An arginine stands at one edge of this binding site, offering its charged tip to a binder's backbone, with a phenylalanine next door and a stretch of greasy helical surface beyond. The target is a CBS domain-containing protein from the TACK group of archaea, possibly just one domain of it.

Target sequence: MLRIIDIAVREVKTIEEEETVMKAADIMSQYNIGCLVVTKDGKPTGIITERDLLKRVIVPCLDPRTTKVSKVMSKPLIYGDPDMDLVYAAKFMINHNIKRLPIIDNGKLVGIVTFTDILRTLPEVVKNLEDLLVIGKLHPRFKKLLRR

The starting design is a 74-residue minibinder: MEEPVMLSSDTLMIILWFARYPDDGEPARIETLEMTGDRIVVRVHQPDGTTVLLGTRQPSDDLRALLERIEREQ

In silico complex, binder last:
Amino acid sequence: MLRIIDIAVREVKTIEEEETVMKAADIMSQYNIGCLVVTKDGKPTGIITERDLLKRVIVPCLDPRTTKVSKVMSKPLIYGDPDMDLVYAAKFMINHNIKRLPIIDNGKLVGIVTFTDILRTLPEVVKNLEDLLVIGKLHPRFKKLLRR
Amino acid sequence: MEEPVMLSSDTLMIILWFARYPDDGEPARIETLEMTGDRIVVRVHQPDGTTVLLGTRQPSDDLRALLERIEREQ
């Protein structure tokens, strides 16, 4: 049985709590990624996403050059253990309404998985999506879940 | 009339989550047609105006909780 660590992206981009949200946006843009794990003295404490930047920086017109990541990040960090089963992780993410799950082993960030990465590894789900798409029952955007 | 496509509870939950909370594009609207101890049936109203009937014969507490959350937020 596959575990979330088996499919994780191991090079996870991070940012310290005391950095600015401008720096966060720069990193997201440079690496074409939608989130960063936030750290304090190297220890994971939260997450900041593009959606957080829109809702908590842009909409309230905060200055991104001076606003700290700690002010607008999502906390506490919701995370998984490396040994977490893929089906359990998918349900855990649905229940917490999160699309990305950092993986923490002994207090250390060791990877991150996305909901769609997990989905693509679940054979029953993939087969049912394929069957429904073939018979024209599902919107074509579901094909993105099955990209190889 | 039209028969729902019956899926495992886990598969249905995952499809509904992606449909209602996609990474991009308009969310689908989820209409619960039946929710009993032994059966759940939903109609998914997709952004292109089409609908699909999906269901499960072994509902789960996780699936019920998801549907209740969707109902509140729609």

All the structures here are models, so read every effect on binding as a prediction. Each trial makes swaps in the baseline, the best design so far. The swapped residues are the binder's, and any residue numbered above 74 is the target's.

Does glutamate 26 to asparagine loosen the binder's hold? This loop residue hydrogen-bonds to Arg141 through its backbone. No, the predicted hold is about the same, and the baseline stays. Asparagine keeps the bond, which presumably needs no particular side chain.

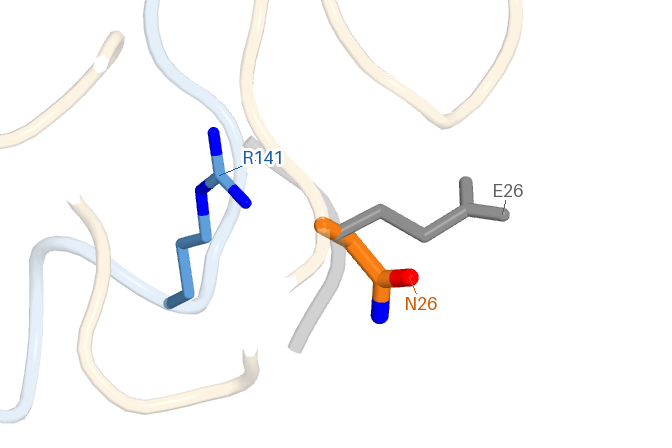
Glutamate 26 to asparagine beside Arg141, with the old side chain gray, the new one orange and the target's residues blue. Throughout, dashed lines are the polar contacts of just the one model drawn; a bond that most other predictions lack is treated as absent in the text.

How would tryptophan 17 to valine, with proline 22 to aspartate, change the interaction? Trp17, on the first helix, lies against Ile94, Asn97, Lys99 and Phe115, while Pro22 rests on Arg141. The pair is predicted to weaken it and is dropped. Valine reaches only Ile94 and Phe115, and aspartate trades Arg141 for a salt bridge with Lys144. Losing the broad ring is a plausible cause, though neither swap is tried alone.

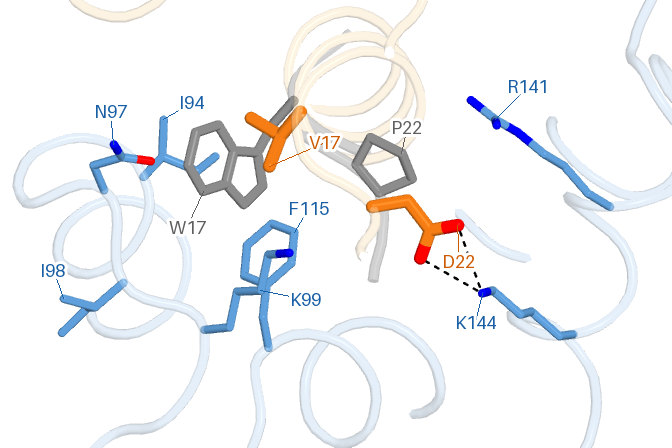
Tryptophan 17 to valine and proline 22 to aspartate, with Ile94, Asn97, Lys99, Phe115, Arg141 and Lys144.

What is the effect of isoleucine 15 to valine, where the first helix meets Leu129 and Phe142? Negligible, by prediction, so isoleucine stays. The shorter valine touches only Phe142, which suggests some slack here.

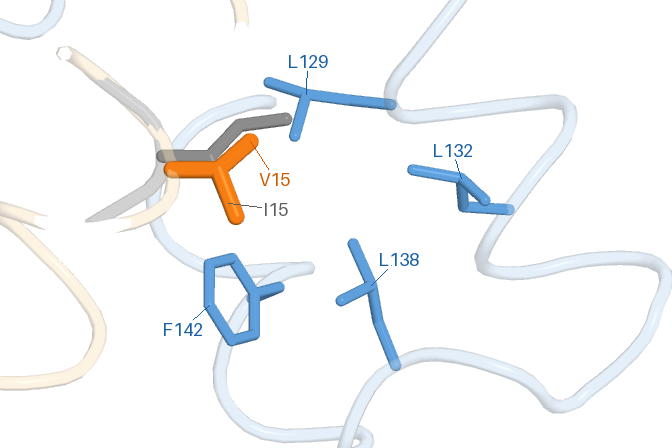
Isoleucine 15 to valine near Leu129, Leu132, Leu138 and Phe142.

Do leucine 7 to valine and leucine 66 to phenylalanine make a tighter or a looser binder? Loop residue Leu7 touches Asn128, and Leu66, on the second helix, touches Ile94. Neither: predicted affinity roughly matches the baseline, which stands. Both replacements are hydrophobic and keep the same partners.

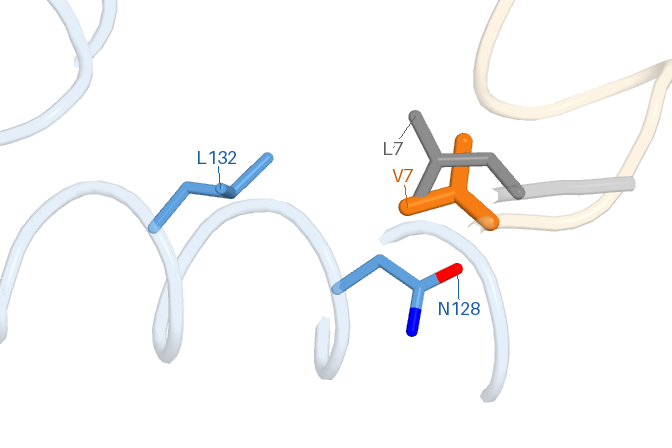
Leucine 7 to valine beside Asn128 and Leu132.

What happens with aspartate 48 to proline, in a loop that leans on His139? Predicted binding stays put, and the swap is left behind. Proline only grazes the histidine, so that contact probably contributes little.

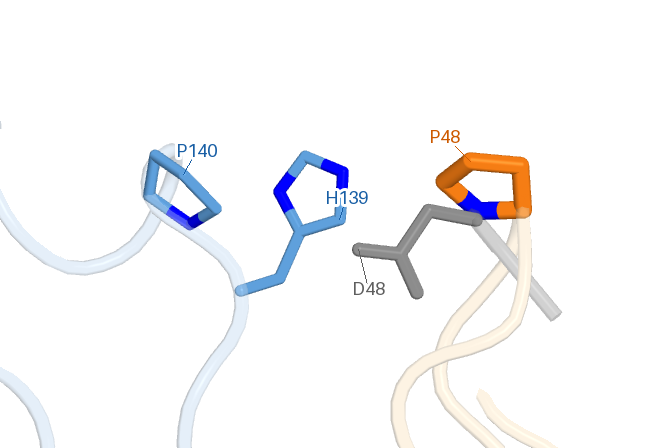
Aspartate 48 to proline beside His139 and Pro140.

Do methionine 13 to leucine and phenylalanine 18 to glutamine reduce the hold? Both sit on the first helix, Met13 against Lys91 and Ile94, and Phe18 against Arg141, Phe142 and Leu145. No, the predicted hold becomes firmer, and both swaps enter the baseline. Leucine keeps only Ile94, while glutamine keeps Leu145 and turns toward Phe115 and Leu119. A slim side chain with a polar tip may suit this greasy patch near Lys99 better than a ring does, but the credit belongs to the pair.

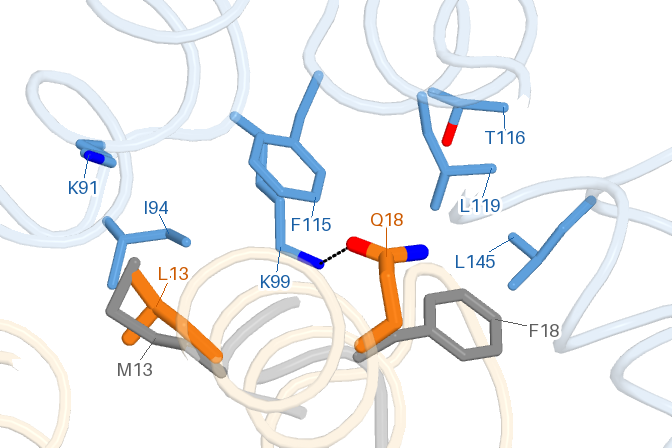
Methionine 13 to leucine and phenylalanine 18 to glutamine, with Lys91, Ile94, Lys99, Phe115, Leu119 and Leu145.

How would glutamate 2 to leucine change things, given the glutamate's salt bridge to Lys137? It likely wouldn't, and the baseline carries on. Leucine hardly reaches the lysine, but a charge pair so near the end of the chain may be worth little.

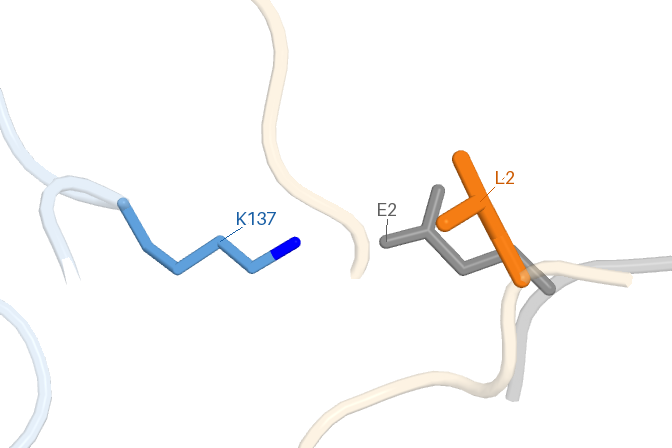
Glutamate 2 to leucine beside Lys137.

What verdict describes the effect of aspartate 10 to glutamate plus alanine 19 to phenylalanine? On the first helix, Asp10 forms a salt bridge with Lys91, while Ala19 touches Phe142 and bonds to Arg141 through its backbone. Neutral, the models say, so neither is kept. Glutamate preserves the bridge. The ring reaches Leu129, Leu138 and Phe142, but the backbone bond and a few neighboring contacts disappear, perhaps cancelling the gain.

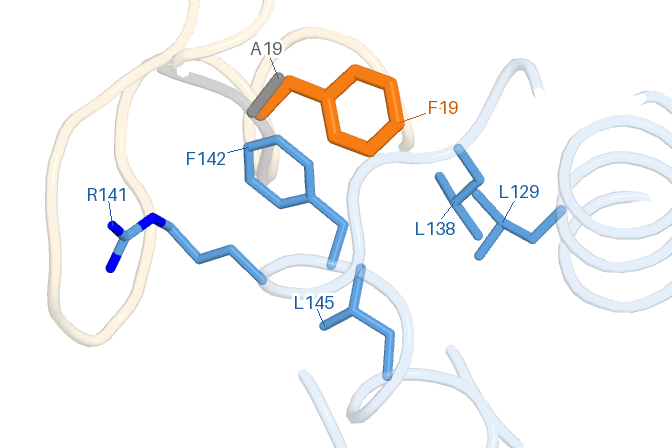
Alanine 19 to phenylalanine among Leu129, Leu138, Arg141, Phe142 and Leu145.

Is the binder tighter or looser with proline 22 to methionine and arginine 69 to aspartate? Pro22 rests on Arg141, while Arg69, on the second helix, bonds to the backbone of Ile94 and touches Asn97. Looser, by prediction, and both are discarded. Methionine moves over to Lys99 and Phe115, and aspartate finds no lasting partner. It cannot donate a hydrogen bond as arginine does, and removing proline may also relax the loop, so either swap could be responsible.

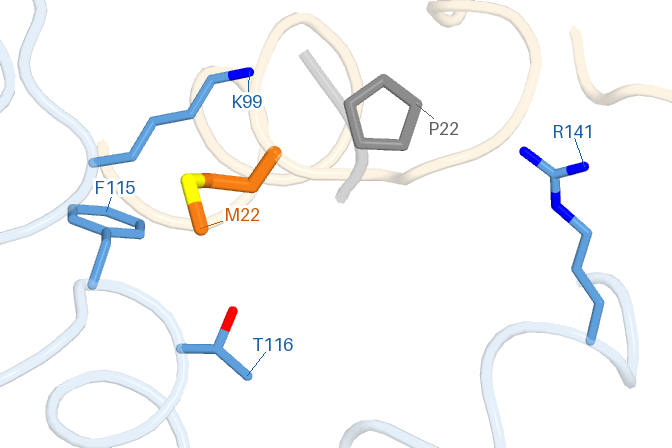
Proline 22 to methionine with Lys99, Phe115, Thr116 and Arg141.

What happens with alanine 19 to glutamine, at the spot that meets Phe142 and Arg141? Binding likely stays level, so the baseline is unchanged. Glutamine keeps Phe142 but loses the backbone bond, and its polar tip probably has little to offer this greasy corner.

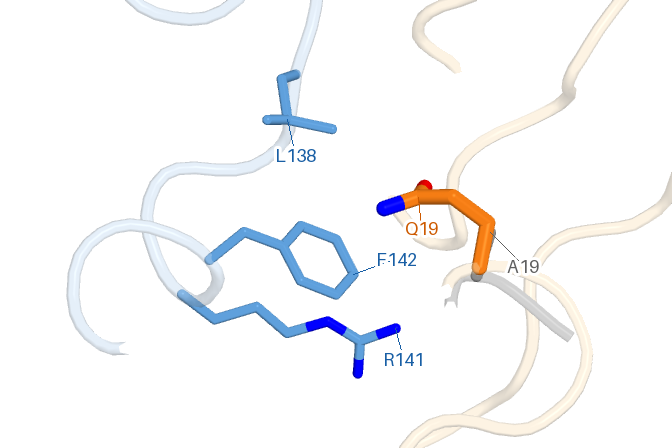
Alanine 19 to glutamine near Leu138, Arg141 and Phe142.

Does glutamate 2 to arginine, which reverses the charge paired with Lys137, reduce the hold? No, the predicted hold is essentially unaffected, and glutamate remains. Two positive charges now sit close together at no evident cost, another sign that this pairing is dispensable.

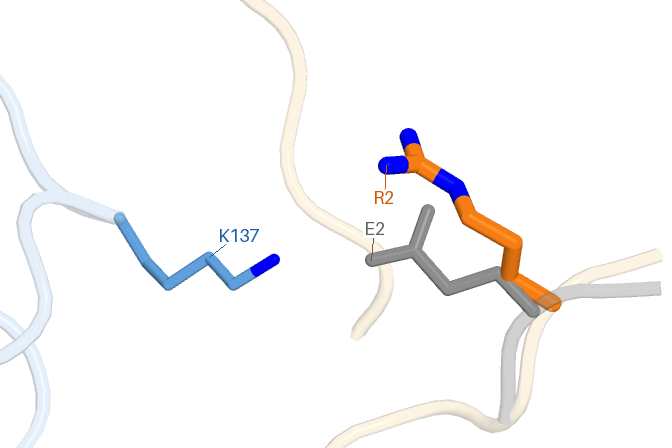
Glutamate 2 to arginine beside Lys137.

How would aspartate 10 to asparagine, at the salt bridge with Lys91, alter the interaction? Hardly at all in the models, and it is not adopted. Asparagine hydrogen-bonds to the lysine, and the binder's Asp62 picks up a salt bridge to it, possibly compensating.

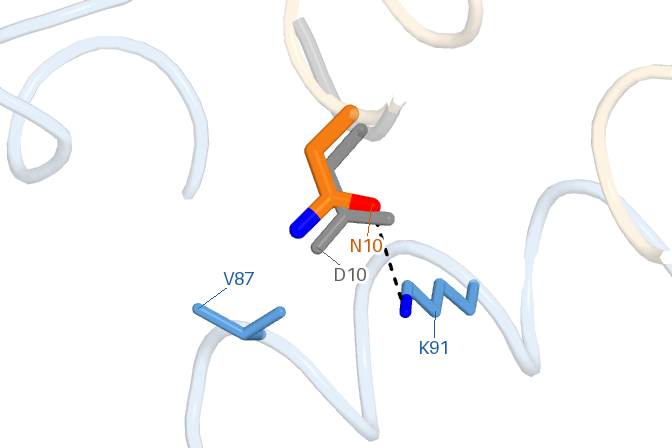
Aspartate 10 to asparagine near Val87 and Lys91.

What change comes of glutamate 2 to valine with aspartate 10 to tyrosine, replacing the partners of Lys137 and Lys91? None to speak of is predicted, and the baseline holds. Valine makes no stable contact, while tyrosine spreads across Val87, Lys91, Leu122 and Val125. The new packing may simply offset the lost charge pairs.

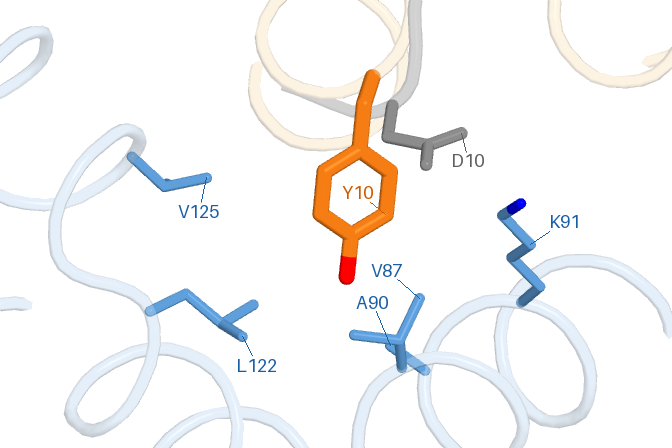
Aspartate 10 to tyrosine among Val87, Ala90, Lys91, Leu122 and Val125.

Does threonine 11 to arginine give a tighter or a looser binder? Thr11, on the first helix, hydrogen-bonds to Glu124 and nestles against Val125 and Asn128. Much looser, by prediction, so threonine stays. Arginine only brushes Val125 and forms no salt bridge with Glu124. The binder's Ser8, Ile14 and Ile15 also lose their respective contacts with Glu124, Val125 and Leu129, suggesting that the long side chain pries the helices apart.

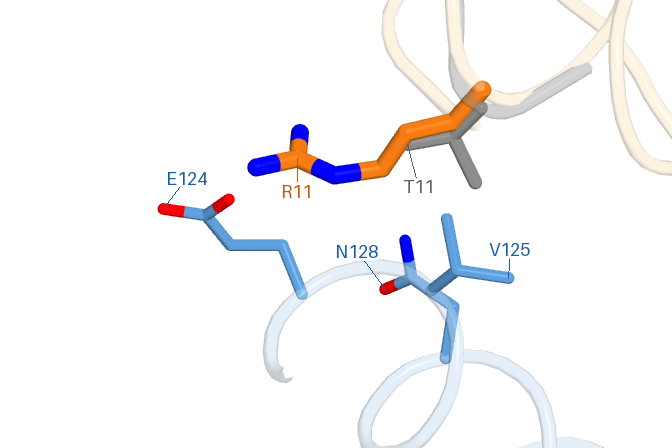
Threonine 11 to arginine beside Glu124, Val125 and Asn128.

What happens with isoleucine 15 to leucine and glutamate 26 to proline? Ile15 touches Leu129, and the backbone of Glu26 bonds to Arg141. Binding is expected to stay about where it is, and neither swap goes forward. Both contacts survive, in keeping with the tolerance these positions show earlier.

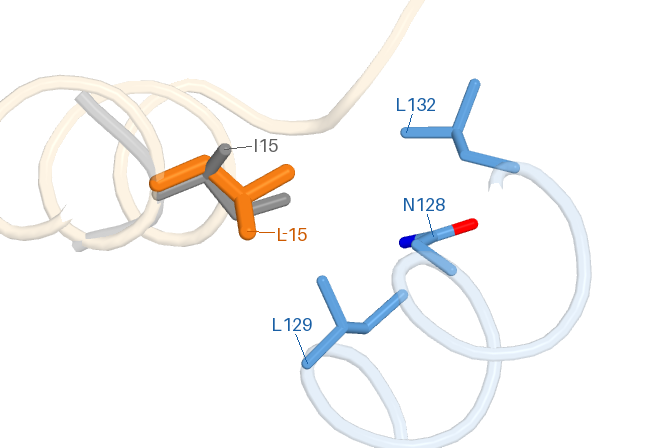
Isoleucine 15 to leucine near Asn128, Leu129 and Leu132.

Does serine 8 to threonine weaken the hold, where a loop hydroxyl bonds to Glu124? No, the computed hold is much the same, and serine remains. Threonine keeps the bond and adds some packing, but the binder's Thr11 loses its own bond to Glu124, perhaps an even trade.

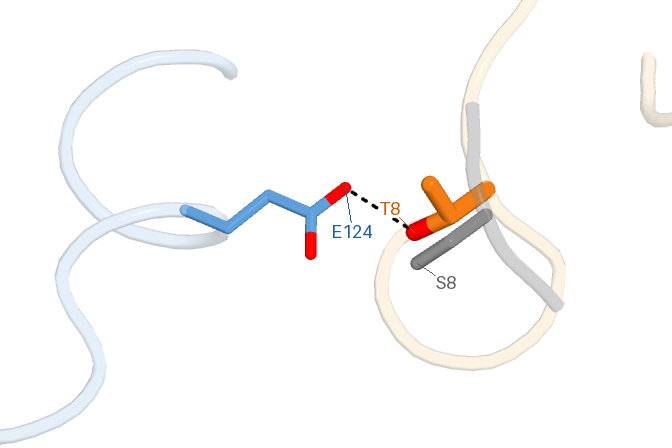
Serine 8 to threonine beside Glu124.

How would alanine 19 to leucine change the interaction? Alanine still touches Phe142 and bonds to Arg141 through its backbone. The swap is predicted to strengthen it and joins the baseline. Leucine gives up that bond but fits against both Leu138 and Phe142. Phenylalanine reaches these too, so contacts alone don't explain the gain. Leucine may fill the space more comfortably than a rigid ring, while being greasier than glutamine.

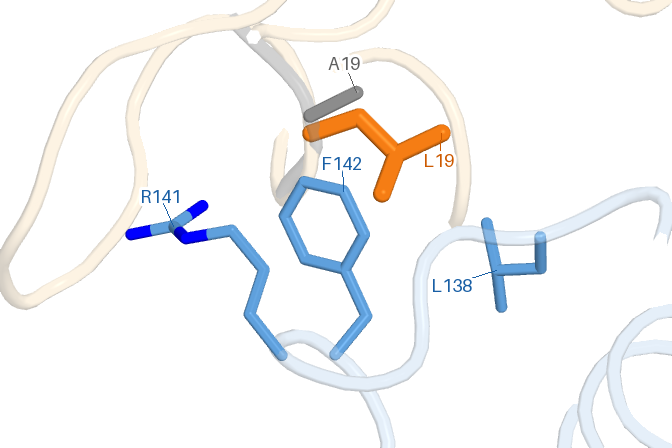
Alanine 19 to leucine near Leu138, Arg141 and Phe142.

The best design overall carries Leu13, Gln18 and Leu19, and is predicted to bind far better than the start, with a confidently modeled interface.

Final sequence: MEEPVMLSSDTLLIILWQLRYPDDGEPARIETLEMTGDRIVVRVHQPDGTTVLLGTRQPSDDLRALLERIEREQ

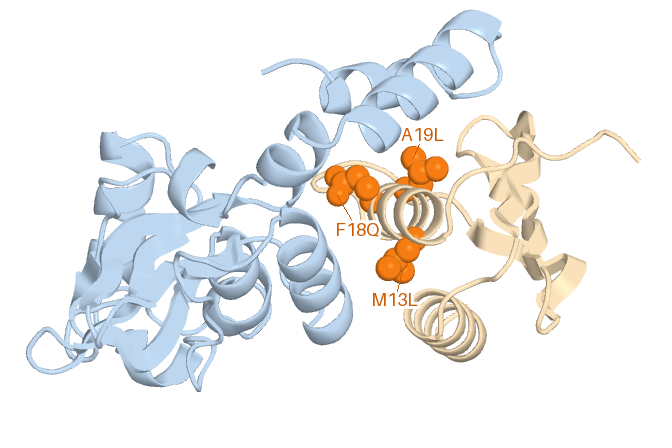
The whole final complex, with the target pale blue, the binder pale orange and the side chains that differ from the start as orange spheres.

So what does this target want? The predictions favor a helix laid closely along its hydrophobic surface. On the binder, that means a small threonine at 11 beside Glu124 and Val125, an isoleucine at 14 against Phe115, Leu119 and Val125, and a medium aliphatic residue at 15. They favor the broad Trp17 over Ile94 and Phe115, Leu13 paired with Gln18, which bonds to Lys99 in the final model, and a leucine at 19 against Leu138 and Phe142.

Around the rim, the binder's Asp23 and Asp24 pair with Lys99 and Lys144, its loop backbone meets Arg141, and its Arg69 bonds to the backbone of Ile94. Positions 2, 10, 26 and 48 accept quite different side chains with little predicted effect. The clearest thing to avoid is a long, charged residue at 11. Shrinking Trp17 or replacing Pro22 or Arg69 also looks risky, though those warnings rest on paired swaps.